# Editing a nanobody against a Spirosoma LytR/AlgR family response regulator

The target is a LytR/AlgR family response regulator transcription factor from Spirosoma.

Target sequence: MNAPLPPLSKLIKIPGIASPVQSETISHFEGFGNYSRLFFLGKSAPVVVSQTLKLFELQLPNFLRVSKSHLVNPQHIISLDNLKGRSNQLTLSNEVFVPVSRRRIDGIRTQLSVQGVH

Starting nanobody, numbered sequentially along its chain: QVQLVESGGGLVQAGGSLRLSCAASGSLSNAYLLGWYRQAPGKQRELVAVIFYSGPANYADSVEGRSTISSDNAKNTVYLQLSSLKPEDTAVYYCNALYPSGGGYLARDQYWGQGTQVTVSS

Computed backbone of the complex, before any changes:
Amino acid sequence: MNAPLPPLSKLIKIPGIASPVQSETISHFEGFGNYSRLFFLGKSAPVVVSQTLKLFELQLPNFLRVSKSHLVNPQHIISLDNLKGRSNQLTLSNEVFVPVSRRRIDGIRTQLSVQGVH
Amino acid sequence: QVQLVESGGGLVQAGGSLRLSCAASGSLSNAYLLGWYRQAPGKQRELVAVIFYSGPANYADSVEGRSTISSDNAKNTVYLQLSSLKPEDTAVYYCNALYPSGGGYLARDQYWGQGTQVTVSS
């Protein structure tokens, strides 16, 4: 039996959550004002935290900033939808759709292609 | 290519319990994420439970406290135990697995089973 590739995961401390969080359980962050909503895969309700996406980007350098309002765990990206004439969007493993800004789409596409996500 | 085959569905009375099984043709120890989804008539498919490679499990709010996801690598099988079943749990239940596709840690192959029907009568 072949050993699996280990998932890219690390423990991070989130204010308001008692135990450190394994990053692989995080689906994405959504920014609003000076706050962020933290979404976990499998949970419908986000955790509201008083840090901005920029702070989480620094803690989670492998996460992808796909717009000014979204920071996404690439481990959960299934596909990037590039329909002509429509906003580009990512599909995540829990079937959540996340828009990708026009400014960032080329960089995101390149990063996903190098990492084998299409 | 991995094939997933669900079993254990059926008709069950409200308040009852059911264990769903999903047999995989490949090793489950190679999967990054294993999960169960369900789709009720007229609704979008929703996530029920996931188990992550590092051990944590997450559950949809609608089943938290009355469901357990687990895996048995020796049998290449993932399970979903449901208890205190309600008519709103009636759905087709799908097994789902994410495997590495060989291009790096972000490359994923997603596989789905064909589904098993669960019907909960009042």

All structures and effects described here come from computation, and none has been measured experimentally.

## Step 1: A107V

Ala107, in the binder's CDR3, has no persistent contact with the target. With A107V in place, the target is predicted to be engaged about as well as by the parent, here the starting design. Valine only grazes target Ile77 and Ile78, probably burying too little surface to matter. The parent is kept.

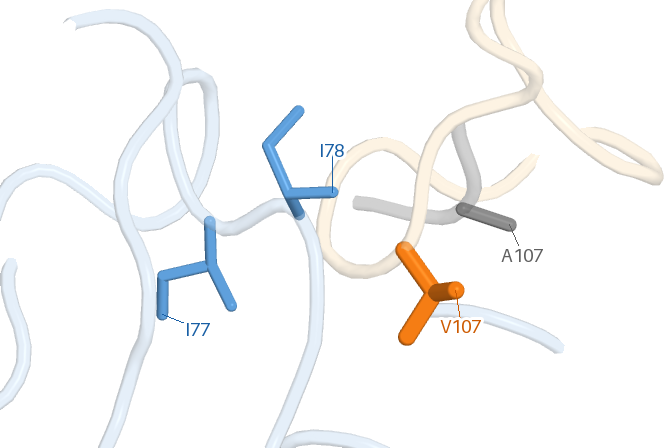
A107V near Ile77 and Ile78, with the old side chain gray, the new one orange and target residues blue. In every panel, a dashed line is a polar contact in that particular model; only those that persist from model to model count as bonds in the text.

## Step 2: S54K

Binder Ser54, in CDR2, hydrogen-bonds to target Glu24 through both backbone and side chain. S54K impairs predicted binding and is dropped. Lysine might seem a natural partner for glutamate, but the variant cannot be placed reliably, so any explanation is tentative. A long side chain may be unable to replace the short-range hydroxyl bond.

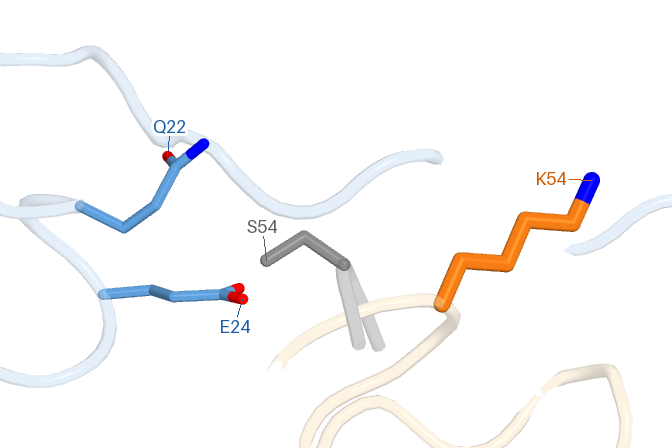
S54K with target Gln22 and Glu24.

## Step 3: V50L

Val50, in the binder's CDR2, rests against target Leu41. V50L is predicted to be a strongly affinity-reducing change, and is discarded. No trustworthy binding geometry emerges. Leucine is just as nonpolar but reaches farther, which suggests that space beside Leu41 is limited.

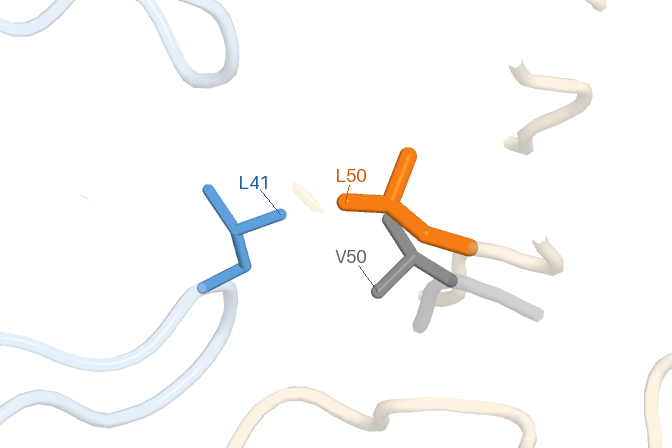
V50L with target Leu41.

## Step 4: G102R

Gly102, in the binder's CDR3, makes no lasting target contact. With G102R in place, modelled engagement is better than the parent's, and the variant becomes the new parent. Arginine brushes target Asn2 and Pro4, while a backbone hydrogen bond between binder Ala60 and target Gly42 disappears. These contacts do not explain the gain, although replacing glycine may restrain the loop.

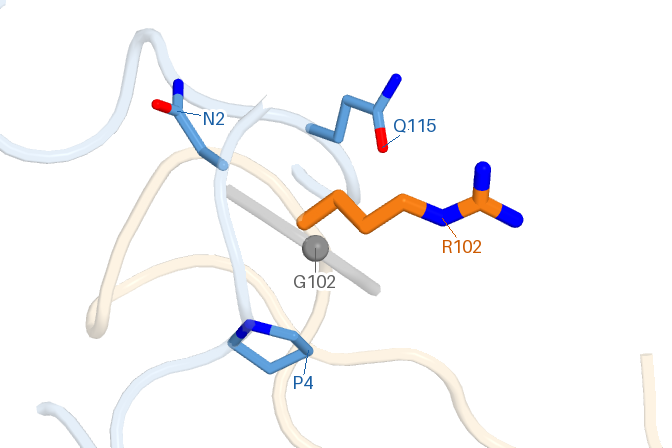
G102R with target Asn2, Pro4 and Gln115.

## Step 5: L34M+P56V

In the binder, CDR1 Leu34 has no regular target contact, and CDR2 Pro56 lies against Thr25 in a target helix. L34M+P56V improves predicted binding, and both edits are carried forward. Met34 stays out of the interface and Val56 still meets Thr25. A freer CDR2 backbone or altered internal packing could be responsible, but neither edit can be credited alone.

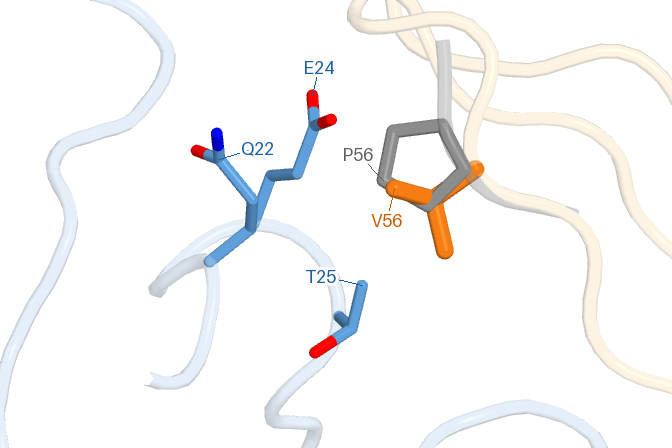
P56V with target Gln22, Glu24 and Thr25.

## Step 6: G103R+G104A

These glycines in the binder's CDR3 touch the target lightly, Gly103 at Gln115 and Gly104 at Leu5 and Leu112. G103R+G104A is computed to reduce affinity and is not kept. Neither replacement holds a contact. Binder Val56 moves from target Thr25 to Gln22, and binder Ser54 loses its backbone bond to Glu24. The loop may need a conformation that glycine permits at one or both positions.

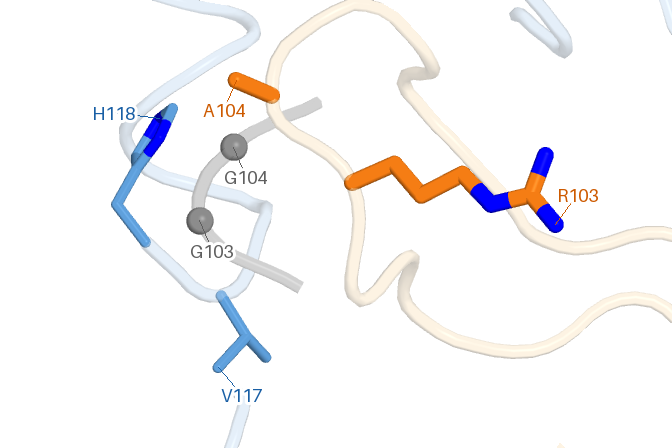
G103R+G104A with target Val117 and His118.

## Step 7: F52S

The ring of binder Phe52, in CDR2, lies across target Glu24, Thr25 and Leu41. With F52S in place, predicted engagement is far worse than the parent's, so phenylalanine stays. Serine hydrogen-bonds to Glu24 but reaches neither Thr25 nor Leu41, and binder Ser54 loses its backbone bond. The new polar contact apparently cannot replace a broad surface bridging the target's helix and loop.

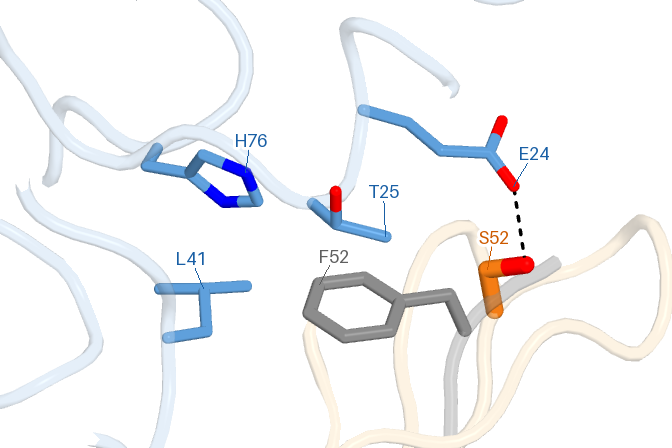
F52S with target Glu24, Thr25, Leu41 and His76.

## Step 8: Y32L+L106V

Binder Tyr32, in CDR1, contacts target Gln75, while Leu106, in CDR3, contacts target Leu112. Y32L+L106V leaves predicted binding essentially unmoved, and the parent is retained. Leu32 meets target Pro7 instead, and Val106 touches Ile77, Leu112 and Gln115. Both sites may accept other nonpolar residues, though opposing effects could also cancel.

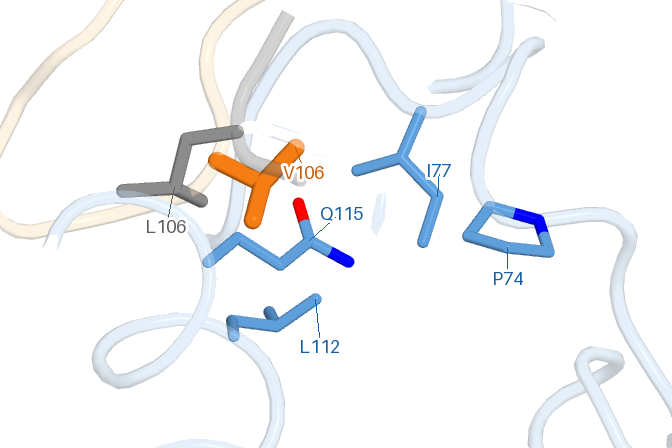
L106V with target Pro74, Ile77, Leu112 and Gln115.

## Step 9: S54V

Binder Ser54 still makes its backbone and side-chain hydrogen bonds to target Glu24. S54V is an affinity-reducing change in the model and is set aside. Valine preserves the backbone bond and lies against Gln22 and Glu24, but has no hydroxyl. Together with S54K, this points to the value of serine's small, polar side chain.

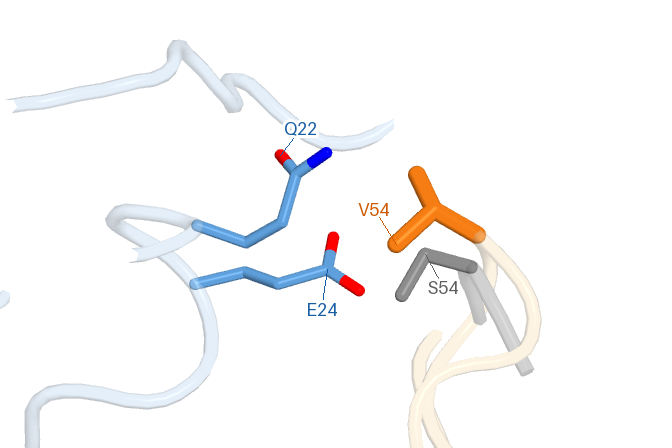
S54V with target Gln22 and Glu24.

## Step 10: V50W

In the present parent, binder Val50 lightly touches target Leu41 and Gly42. With V50W in place, the target is predicted to be engaged far less well, and the edit is dropped. As with leucine, the complex cannot be modelled with confidence. Both replacements are larger than valine, so crowding against this target loop is a plausible cause.

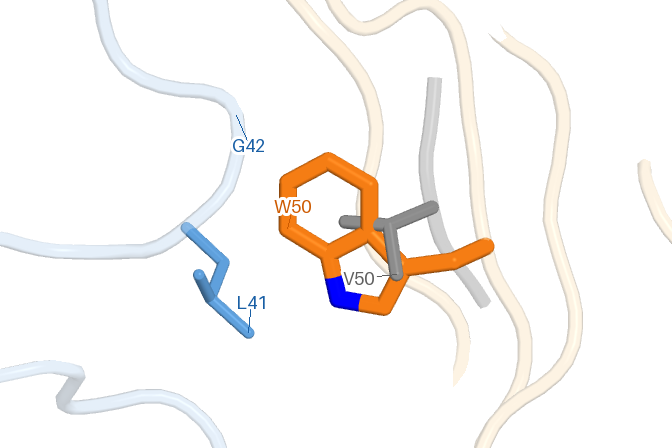
V50W with target Leu41 and Gly42.

## Step 11: Y32F+L98I

Binder Tyr32 leans on target Gln75, and Leu98, in CDR3, on Ile78 in a target strand. Y32F+L98I makes little difference to computed binding and is not adopted. Phe32 reaches target Pro7, Glu24, Gln75 and His76, while Ile98 keeps Ile78 and adds Ser93. A wider spread of contacts need not mean a better interface.

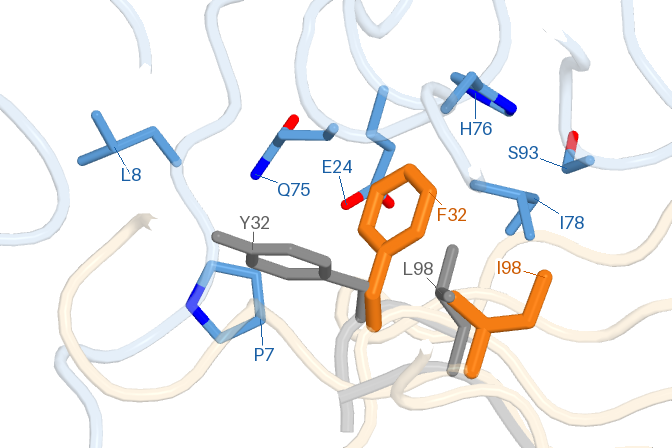
Y32F+L98I with target Pro7, Glu24, Gln75, His76, Ile78 and Ser93.

## Step 12: L33S

Leu33, in the binder's CDR1, skims target Leu41, His76 and Ser93. L33S is predicted to lower affinity, so the parent stands. Serine loses these contacts and the binder shifts: its Phe52 and Val56 leave target Thr25, and its Ser54 loses the backbone bond to Glu24. Leucine may act as a nonpolar spacer that keeps CDR2 aligned.

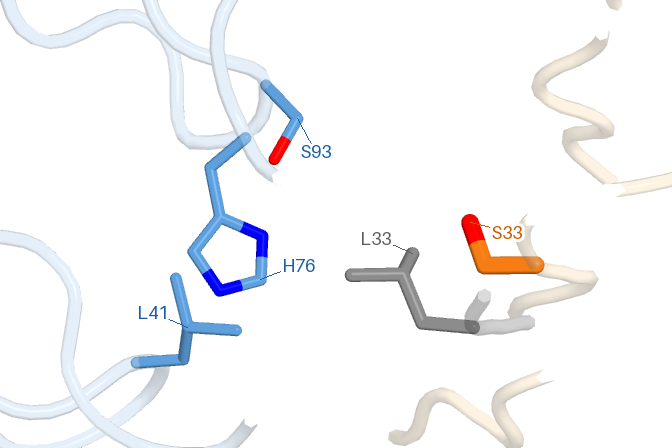
L33S with target Leu41, His76 and Ser93.

## Step 13: Y105T

Binder Tyr105, in CDR3, rests on Leu5 near the target's N terminus. With Y105T in place, expected engagement is about equal to the parent's, and the parent is kept. Threonine forms no lasting contact, which suggests that the ring's contact with Leu5 contributes little.

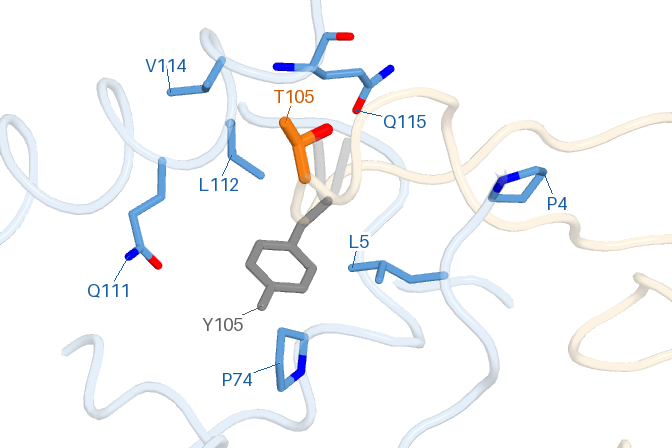
Y105T with target residues including Pro4, Leu5, Leu112 and Gln115.

## Step 14: Y32N

Binder Tyr32 still sits against target Gln75. Y32N improves modelled binding and gives the new parent. Asparagine meets target Pro7, while binder Tyr105 gains Ser113 and binder Leu106 gains Pro74 and Gln111. Leucine and phenylalanine also reached Pro7 in their paired edits without a net benefit, so that contact is an unlikely explanation. The smaller, polar residue may instead let CDR3 settle against the target.

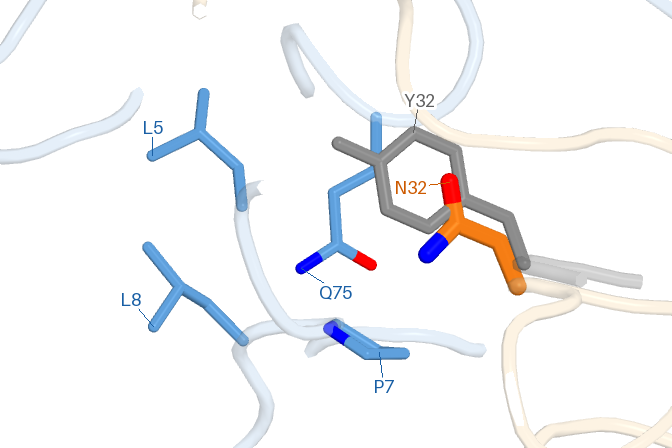
Y32N with target Leu5, Pro7, Leu8 and Gln75.

## Step 15: V56P+Y59F

In the binder's CDR2, Val56 contacts target Thr25, and the backbone of Tyr59 hydrogen-bonds to target Lys43. V56P+Y59F is computed to reduce affinity greatly and is discarded. Pro56 touches Gln22 and Thr25, and Phe59 keeps the backbone bond, although binder Asn58 no longer lies against Lys43. These modest changes hardly account for the loss. Restoring proline would fit step 5, but removal of the tyrosine hydroxyl could also be responsible.

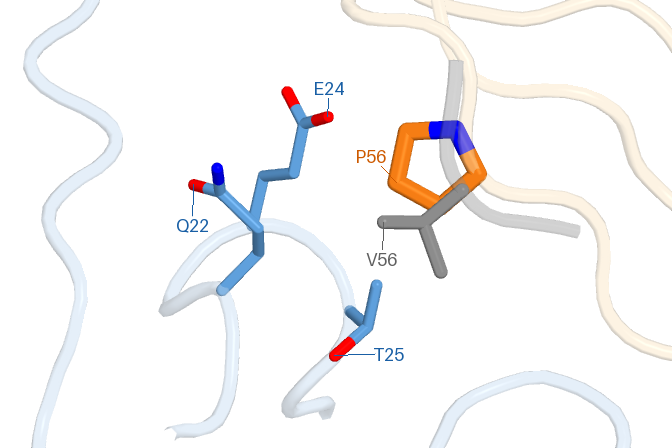
V56P with target Gln22, Glu24 and Thr25.

## Step 16: Y53L

Binder Tyr53, in CDR2, lies against target Pro7 and bonds to Glu24 through its backbone. With Y53L in place, predicted engagement falls below the parent's, and tyrosine is retained. Leucine loses both interactions and merely grazes Glu24. Aromatic rings pair well with proline, and this pairing may also position the backbone for its hydrogen bond.

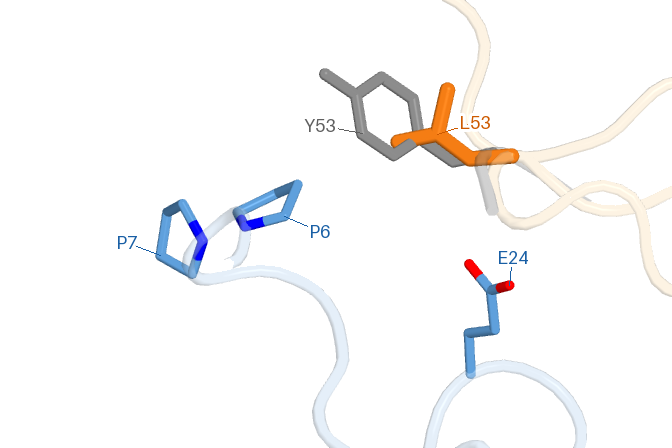
Y53L with target Pro6, Pro7 and Glu24.

## Step 17: L33Q+P100Y

Binder Leu33 makes light contact with target Leu41 and His76, as does CDR3 Pro100 with target Leu5. L33Q+P100Y severely impairs predicted binding and is dropped. Gln33 brushes Gln75, His76 and Ser93, and Tyr100 meets Pro4 and Pro7. The binder shifts, losing the same CDR2 contacts with Glu24 and Thr25 as in L33S. That resemblance suggests a role for position 33, though Tyr100 may contribute too.

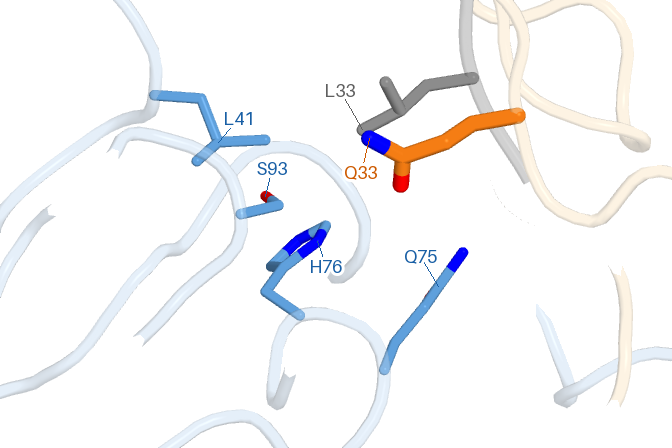
L33Q with target Leu41, Gln75, His76 and Ser93.

## Step 18: A107L

Binder Ala107 now lightly touches target Ile77, Ile78 and Leu112. A107L is an affinity-reducing change in the prediction and is not kept. Leucine lies against Ser79 and Leu112 instead of the isoleucines. Since valine was neutral in an earlier parent, the site may accommodate a compact side chain but not a longer one.

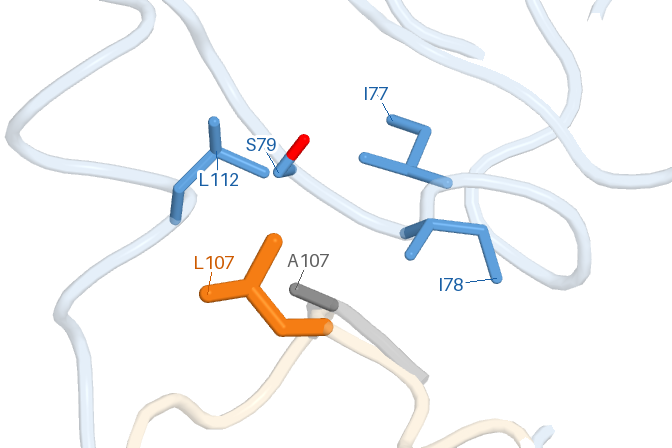
A107L with target Ile77, Ile78, Ser79 and Leu112.

## Step 19: R108H

Binder Arg108, in CDR3, rests on target Gln75 and shares a backbone hydrogen bond with Ile77. With R108H in place, modelled engagement is worse than the parent's, so arginine stays. Histidine keeps Gln75 and bonds to the backbones of Ile77 and Ile78. However, the binder shifts, separating its Val56 from target Thr25 and breaking the Ser54 backbone bond to Glu24. The local bonds seem to come at the expense of CDR2's fit.

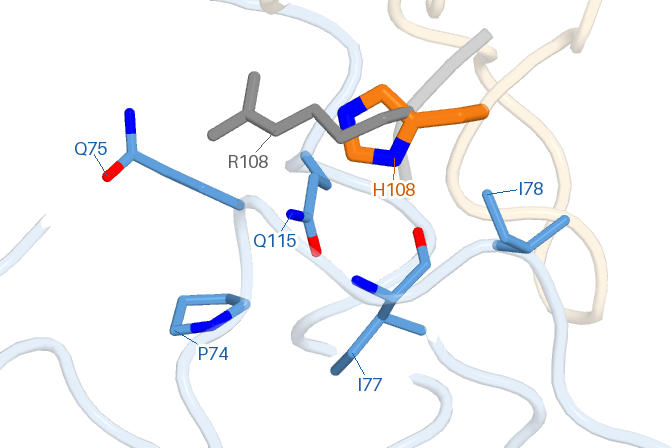
R108H with target Pro74, Gln75, Ile77, Ile78 and Gln115.

## The resulting design

The best design carries Y32N+L34M+P56V+G102R. It is predicted to bind far better than the starting nanobody, with moderate confidence in the modelled interface.

Final sequence: QVQLVESGGGLVQAGGSLRLSCAASGSLSNANLMGWYRQAPGKQRELVAVIFYSGVANYADSVEGRSTISSDNAKNTVYLQLSSLKPEDTAVYYCNALYPSRGGYLARDQYWGQGTQVTVSS

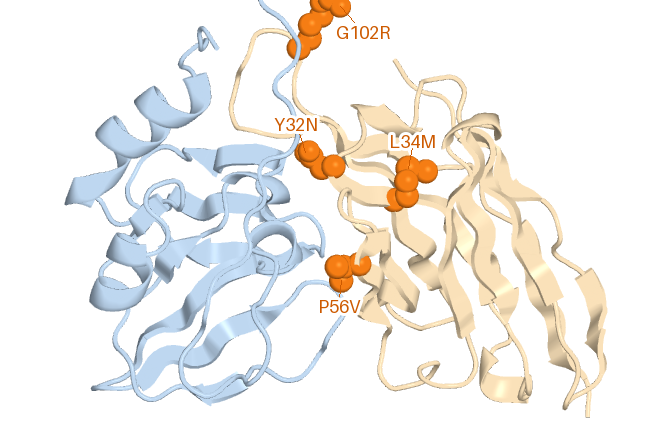
The final complex, with the target pale blue, the binder pale orange and side chains that differ from the start as orange spheres.

## What this target wants from a binder

The predictions favor a closely fitted CDR2 spanning target Glu24, Thr25 and Leu41. On the binder, this means compact Val50, aromatic Phe52, Tyr53 against target Pro7, and the Ser54 hydroxyl beside Glu24. Nonpolar Leu33 appears to support the arrangement. Val56 and Met34 are favored as a pair, as is Asn32 over tyrosine.

In CDR3, the models favor Arg102, the glycine pair at 103 and 104, a small residue at 107, and Arg108 beside target Gln75. Nonpolar residues at 98 and 106 cover target Ile78 and Leu112, while position 105 seems tolerant. The binder's framework adds salt bridges from Arg45 to target Glu95 and from Glu64 to target Lys43, though no step tests them.

The predictions argue against enlarging position 50, removing the rings at 52 or 53, making 33 polar, replacing Ser54 with lysine or valine, putting leucine at 107, or combining Pro56 with Phe59. New contacts offer little when they displace CDR2 from target Glu24 and Thr25.